Fitting a nanobody to a DUF4326 domain-containing protein

A binder at this site has to cover nonpolar side chains while accommodating the charged and polar groups scattered among them, on a surface built from both helices and loops. The target is a DUF4326 domain-containing protein from Hyphomicrobiales, and the binder is a nanobody, whose framework carries the loops CDR1, CDR2 and CDR3. Every complex described here is a model, and every binding outcome is computed rather than measured.

Target sequence: MTPAQPQRLVLSRRRGFDLQAISQALNGLPAKRVSRPGPWGNPFTIEAVMAEMGLSREAAQARAVEAFGRWIAGLPTELAAHGQPPSRETIRAALAGHNLACWCAAGTPCHADILIAIANSVAPD

Starting nanobody: QVQLVESGGGPVEAGGSLRLSCAASGRTSDIYNMAWFRQAPGKEREFLSVLFLLINAISIADSVKGRFTMSRDPAKITVYLQMNGLKPEDTAVYYCAASTTFFYSLRPDESEYDDWGQGTQVTVSS

The two are predicted to dock like this:
């Protein structure tokens, strides 16, 4: 038996959208939102990255997600400073075993993928 | 372009251990993930483990969890696969792979990887 693997879900404003129902139907796991506003949102917004670095929207999205990963890992970024990230322990306690939902389109970079990886993986030896 | 070189394979008796290495060179600053796969004769390539370099985290396939572990050299882009309790069914060519794609997947398939090593043979005798 292979355990269900947490996956990213895309939020929608369409009438009838039910995040938990969609999550259950996908793989039986509960879902949590990691979009802004909230403790799991990416503080590096696409708009801020576009303005600060002069990038296209697509490039800025990728850079915002990379900055999120560096920030959570305690590494320097090239972007404006933000507060202290949540700890890996906090992320695992809150998000492990959940599908994670954000507004980012399927197939595009999203900080939710980084949160899934942290919440459901282990430190290397 | 990234070049990957695996080493550490060879013959081993059942119950034994091996440590595989994969050294990356070239444009290594573009690598987001490094992974181990294996391919036994007549079978499809099987995912074993992935290291997410930026966040320093690993995901290991359930089929080898508890026996295999993945680690990295903090000074260079080199990853290791420690294989313990080896069984004849672990006989395969072991491949290192690297991805410059930013997506994270806990169970990636081979299509998610851009660069591959030549492979190193592991042969477990009974």
């Amino acid at each position: 038996m292979t355990p269900a693997q947490p996956q990213r879900l895309v939020l929608s404003r369409r009438r009838g959208f039910d995040l938990q129902a969609i999550s259950q139907a996908l793989n039986g796991l509960p879902a949590k939102r990691v979009s802004r506003p909230g403790p799991w949102g990416n503080p590096f917004t696409i708009e801020a990255v576009m303005a600060e670095m002069g990038l296209s929207r697509e490039a800025a999205q990728a850079r915002a997600v990379e900055a999120f990963g560096r920030w959570i890992a305690g590494l320097p970024t090239e972007l404006a400073a933000h507060g202290q990230p949540p700890s890996r322990e906090t992320i695992r306690a809150a998000l492990a075993g959940h599908n994670l939902a954000c507004w980012c389109a399927a197939g595009t970079p999203c900080h939710a993928d980084i949160l899934i990886a942290i919440a459901n993986s282990v430190a290397p030896d | 372009q990234v070049q990957l070189v695996e080493s550490g394979g060879g013959p081993v008796e059942a119950g034994g251990s091996l440590r595989l290495s994969c050294a990356a060179s070239g444009r290594t600053s573009d690598i987001y993930n490094m992974a181990w796969f294996r391919q036994a004769p007549g079978k499809e390539r099987e995912f074993l483990s992935v290291l997410f370099l930026l966040i320093n985290a690993i995901s290991i396939a359930d089929s080898v969890k508890g026996r295999f572990t993945m680690s990295r050299d903090p000074a260079k882009i080199t990853v290791y696969l420690q294989m313990n309790g080896l069984k004849p069914e672990d006989t395969a060519v072991y491949y290192c792979a690297a991805s410059t794609t930013f997506f994270y997947s806990l169970r990636p398939d081979e299509s998610e990887y851009d660069d591959w090593g030549q492979g190193t043979q592991v042969t477990v005798s009974s």

Numbering runs sequentially along each chain and follows no antibody scheme. Target residues are always labelled as such, and all others belong to the nanobody. Each variant is made from, and compared with, the best design so far, called the reference.

1. L53→I, in CDR2, is predicted to be harmless, with binding about unchanged. Neither leucine nor isoleucine makes a lasting contact with the target here. Elsewhere, L51 leaves target P124, and T69 and S71 lose their contacts with target D125, which suggests that these interactions can be spared. The starting design remains the reference.

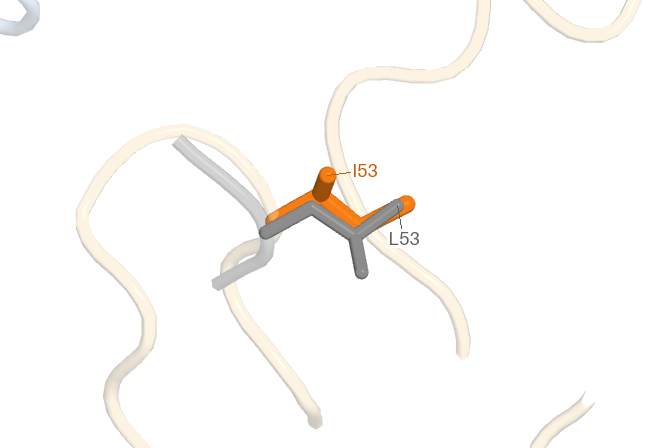
L53→I, with the old side chain gray and the new one orange; target residues, blue in close-ups, are too distant to appear here. The close-ups each come from a single predicted structure, whose polar contacts are dashed; the text counts only contacts that most of the models share.

2. F52→V in CDR2 and Y104→L in CDR3 make predicted binding much weaker. In the reference, both rings lie against target A117, and Y104 also covers target D113 and I114. The variant cannot be placed reliably on the target. Smaller side chains may leave this helical surface poorly covered, although the two effects cannot be separated.

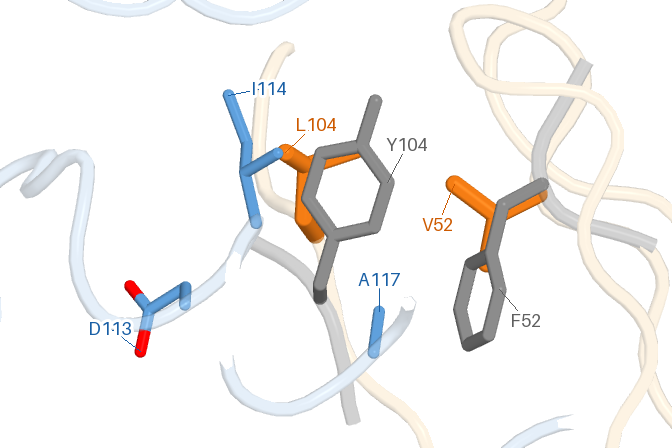
Y104→L and F52→V, with target D113, I114 and A117.

3. With I58→P and F102→L, computed binding goes down. I58 forms a main-chain hydrogen bond with target V122 and rests against target V122 and P124; proline only grazes target S121. Proline has no amide hydrogen and restricts the backbone, so it plausibly disrupts this pairing. L102 keeps the phenylalanine's contact with target E66 but misses target V65 and I114, so either edit could contribute.

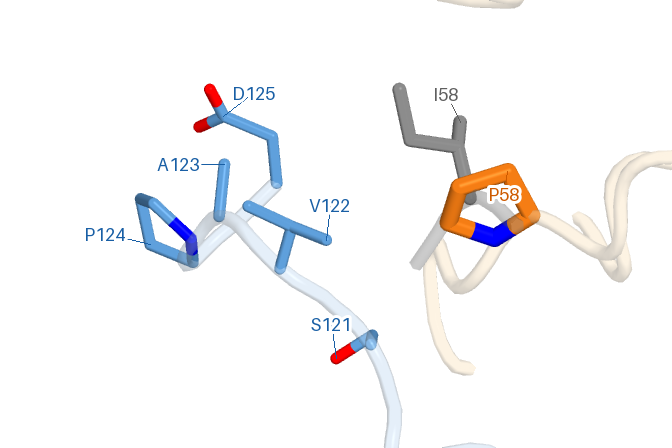
I58→P beside the target segment from S121 to D125.

4. The variant carrying L51→I and Y104→L is predicted to bind worse. I51 still meets target P124, and L104 still meets target D113 and I114, but neither L104 nor I55 now reaches target A117. Both variants containing L104 fare poorly, which hints that the broad tyrosine ring suits this helix better, although neither tests that edit alone.

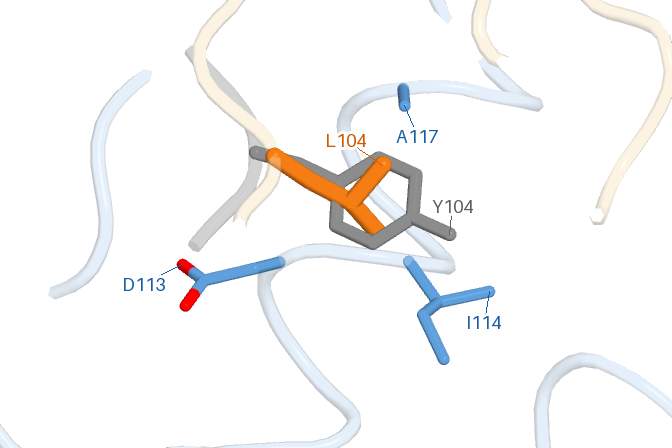
Y104→L, with target D113, I114 and A117.

5. L54→P and I55→F together are predicted to be very harmful. L54 lies against target G69 and R70, whereas proline meets target L75. F55 retains the backbone hydrogen bond to target R88 and the contact with target I118, but exchanges target A117 for target I72, A73 and I114. Y104 also loses target A117. A stiffer backbone beside a bulkier side chain may seat CDR2 less well, despite the ring's wider reach.

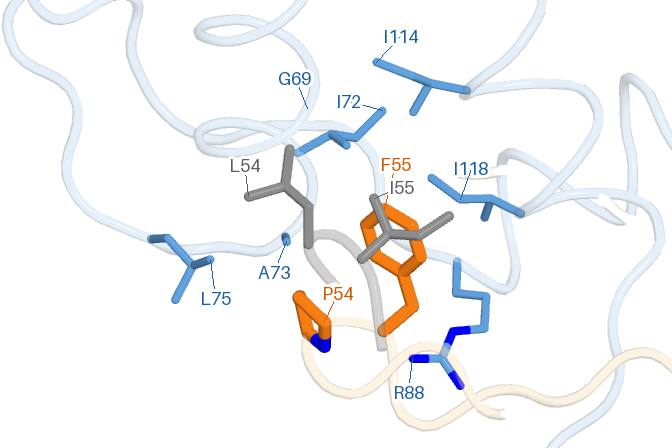
I55→F and L54→P, with target residues including I72, A73, L75, R88, I114 and I118.

6. After L51→Y and L106→D, the modelled interaction gets much weaker. In the reference, L51 contacts target P124, and L106 contacts target I116 and N120. The variant has no dependable modelled arrangement, so its contacts are unknown. Stripping water from a carboxylate beside an isoleucine is a likely cost, though the larger ring at position 51 may also interfere.

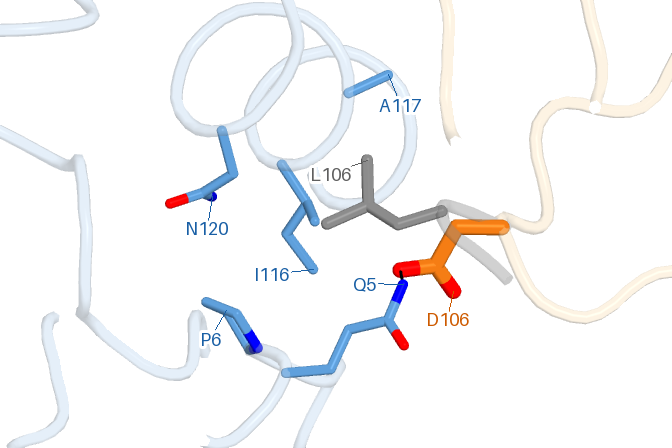
L106→D, with target Q5, P6, I116, A117 and N120.

7. L106→F alone makes predicted binding weaker. Phenylalanine meets target I116 and N120 just as leucine does, while L51 loses target P124 and T69 loses its hydrogen bond to target D125. Those losses also occur harmlessly in variant 1, so the contacts do not explain the result. The flat ring may simply fit less well than leucine.

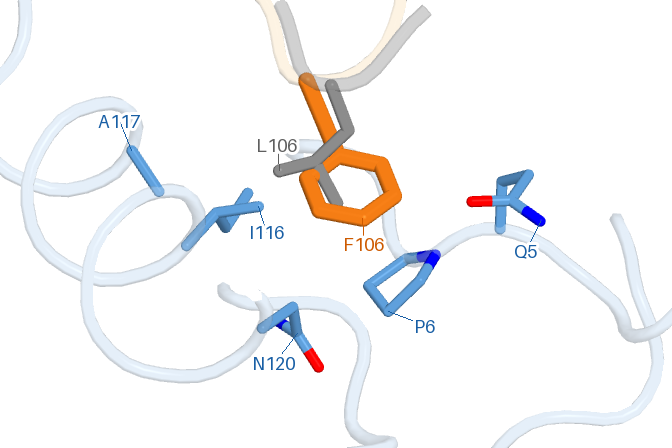
L106→F, with target Q5, P6, I116, A117 and N120.

8. Combining Y32→N in CDR1 with L106→V is predicted to be harmful. Y32 leans on target E66 and hydrogen-bonds to it, whereas asparagine finds no consistent partner. V106 keeps target I116 but trades target N120 for target Q5 and A117. The whole nanobody shifts, rearranging CDR2 contacts and taking D62 off target P3, so the cost cannot be assigned to one edit.

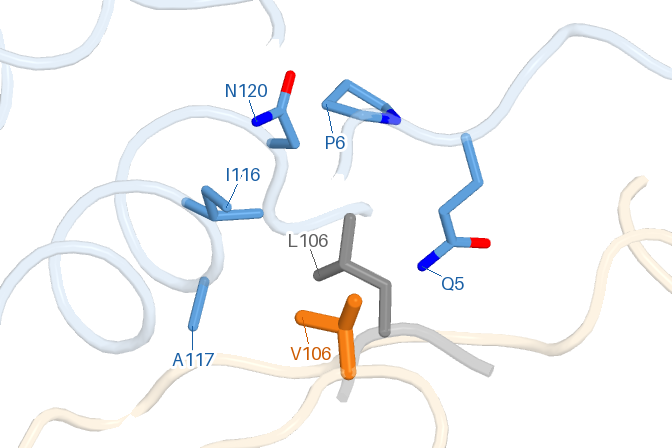
L106→V, with target Q5, P6, I116, A117 and N120.

9. With N56→I, computed binding goes down. Both side chains touch target P124, but the neighbours move: I55 exchanges target A117 for target I114, and I58 no longer nestles against target V122. Isoleucine branches close to the backbone and may disturb the loop's shape. Extra hydrophobicity at an interface is not automatically useful.

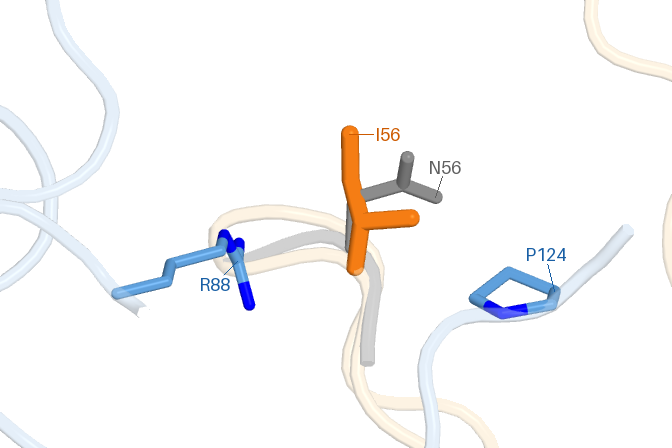
N56→I, with target R88 and P124.

10. The I55→E variant is predicted to bind far worse. I55 sits against target A117 and I118 while its backbone hydrogen-bonds to target R88. With glutamate, no reliable complex emerges. Although the nearby arginine could in principle offer a salt bridge, the likelier effect is a penalty for placing charge against a nonpolar patch. The reference is still the starting design.

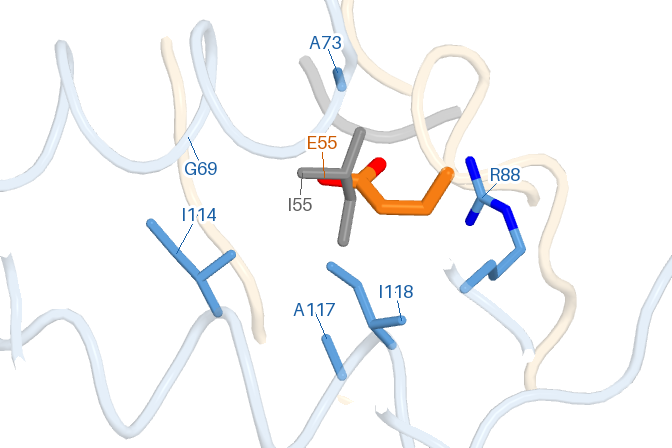
I55→E, with target G69, A73, R88, I114, A117 and I118.

11. Y32→K and I58→V together make predicted binding stronger. V58 preserves the main-chain hydrogen bond with target V122 and the contacts with target V122 and P124. K32 gives up the tyrosine's interactions with target E66 and forms no persistent salt bridge in their place, while I55 loses target A117. These contacts do not explain the gain or show which edit supplies it. Both edits are carried forward in the new reference.

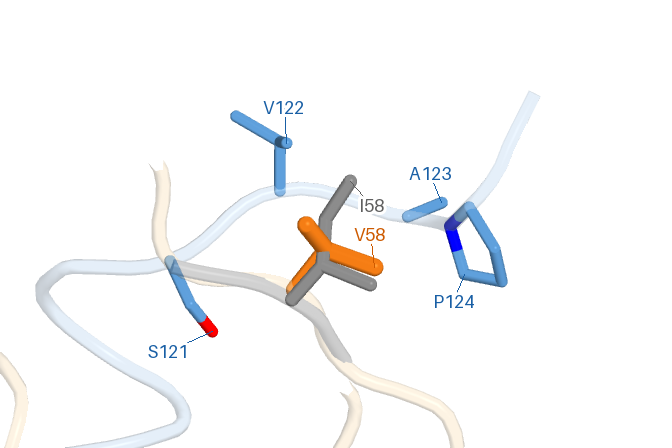
I58→V, with target S121, V122, A123 and P124.

12. A57→V, in CDR2, is predicted to be helpful. Alanine only brushes target R88, S121, V122 and P124, whereas valine settles against target A117 and S121. In CDR3, F102 gains contact with target V65, and L106 with target A117. The added methyl groups probably fill spare room beside the helix and help both loops sit closely. This variant becomes the reference, carrying K32, V57 and V58.

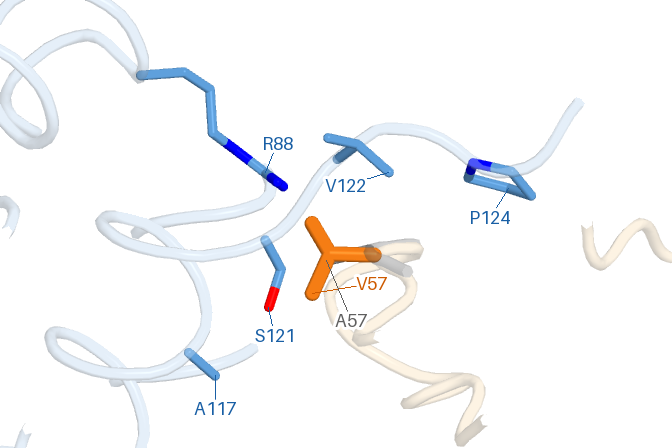
A57→V, with target R88, A117, S121, V122 and P124.

13. With R107→Q, in CDR3, the modelled interaction gets much weaker. Arginine lies against target Q5, which the shorter, neutral glutamine scarcely reaches. Arginine's length or its flat, charged guanidinium group may matter here, although this small change in contact only partly accounts for so large an effect. The edit is not kept.

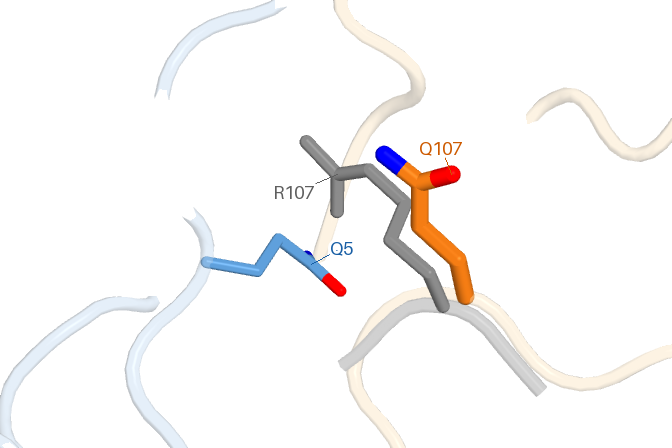
R107→Q beside target Q5.

14. S59→R, in CDR2, sends computed binding sharply down. Serine makes only glancing contact with target S121. Arginine forms a new hydrogen bond to target Q5, but the framework loses ground: D62 leaves target P3, T69 no longer rests against target D125, and M70 loses its main-chain hydrogen bond to that same residue. Accommodating the long side chain appears to cost more than its new bond returns.

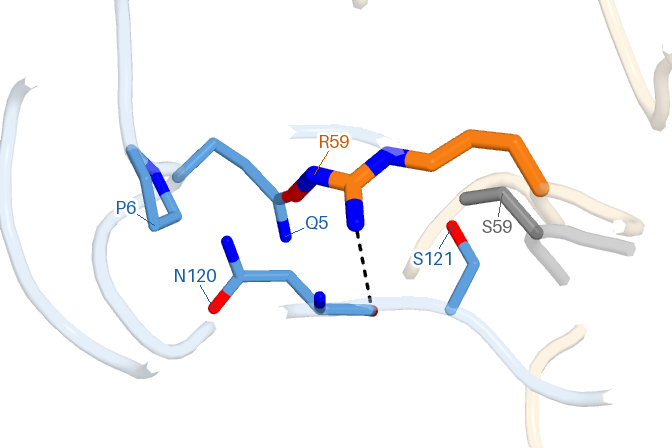
S59→R, with target Q5, P6, N120 and S121.

15. The variant with L54→I and R107→Q is predicted to bind worse. I54 retains target R70 but loses target G69, Q107 again hardly reaches target Q5, and F102 loses target V65. Given variant 13, the glutamine is the likely cause. The decline is smaller than with R107→Q alone, a difference that the contacts leave unexplained.

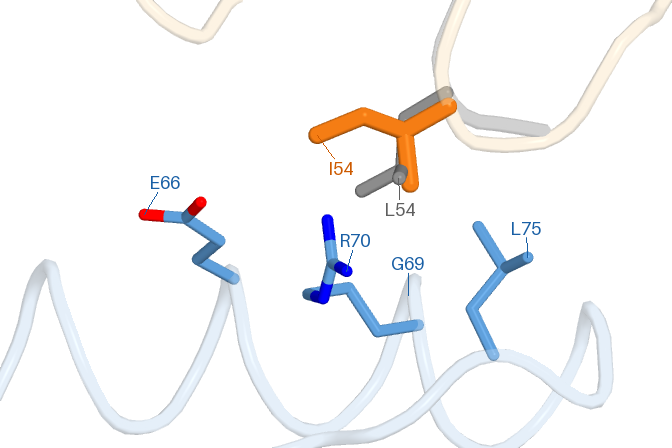
L54→I, with target E66, G69, R70 and L75.

16. S59→D is predicted to be very harmful. Aspartate, like serine, only skims target S121, yet D62 leaves target P3, and T69 loses both its hydrogen bond and its close fit with target D125. Since arginine also disturbs these framework residues, the sign of the charge is unlikely to be the issue. Position 59 seems to need a small, neutral side chain.

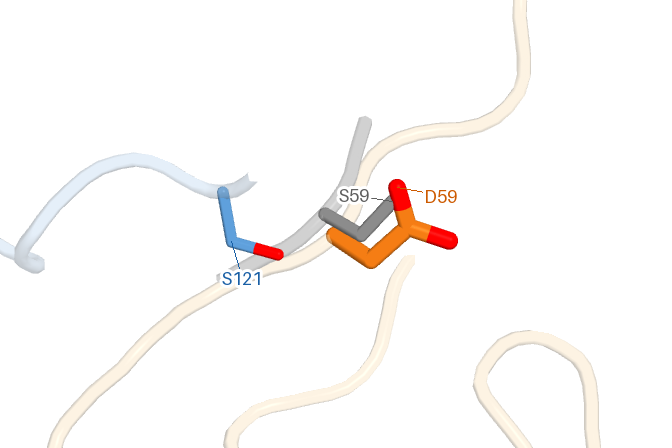
S59→D beside target S121.

17. After L54→M and R107→E, predicted binding is weaker. Methionine keeps the leucine's contacts with target G69 and R70, but glutamate makes little contact with target Q5, and L106 loses target A117. Glutamate and glutamine are both shorter than arginine, so lost reach is a plausible shared explanation, though the accompanying edit prevents a clean comparison. The reference is unchanged.

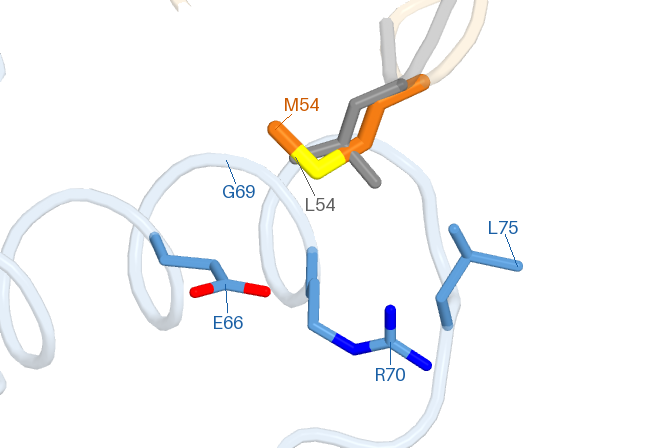
L54→M, with target E66, G69, R70 and L75.

The best design overall is variant 12, which carries Y32→K, A57→V and I58→V. It is predicted to bind far better than the starting nanobody, and its interface is modelled with confidence.

Final nanobody: QVQLVESGGGPVEAGGSLRLSCAASGRTSDIKNMAWFRQAPGKEREFLSVLFLLINVVSIADSVKGRFTMSRDPAKITVYLQMNGLKPEDTAVYYCAASTTFFYSLRPDESEYDDWGQGTQVTVSS

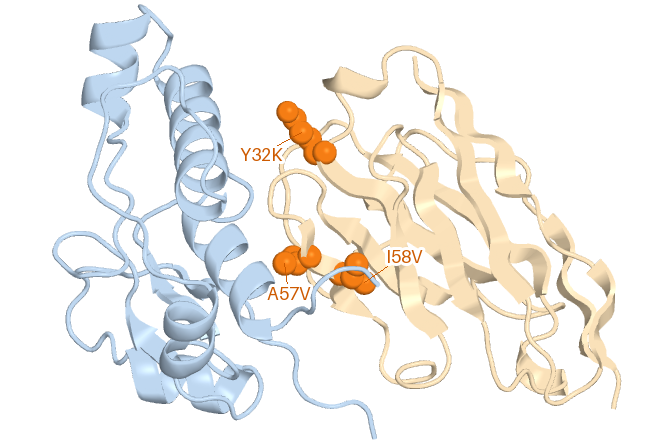
The final complex, with the target pale blue, the nanobody pale orange and the side chains that differ from the start as orange spheres.

The predictions favor a binder that covers the target surface from D113 to S121 with closely fitted, largely nonpolar side chains. In CDR2, F52 meets target A117, I55 meets target I114 and I118, and V57 meets target A117 and S121. Valine at 57 is the only predicted gain traced to a single edit. CDR3 completes the cover with the ring of Y104 and with L106, where leucine is preferred to phenylalanine. On the other target helix, F102 contacts target V65 and E66, and L54 contacts target G69 and R70. The case for rings at 52, 102 and 104 rests on paired edits and is less certain.

Around this core, the favored model has backbone hydrogen bonds from I55 to target R88, from V58 to target V122 and from M70 to target D125. The predictions also favor asparagine over isoleucine at 56, a small, neutral serine at 59, and a long arginine at 107 against target Q5, while the contact from position 32 to target E66 appears dispensable. They argue against glutamate at 55, either charge at 59 and shorter replacements at 107, and more tentatively against aspartate at 106 and proline at 54 or 58.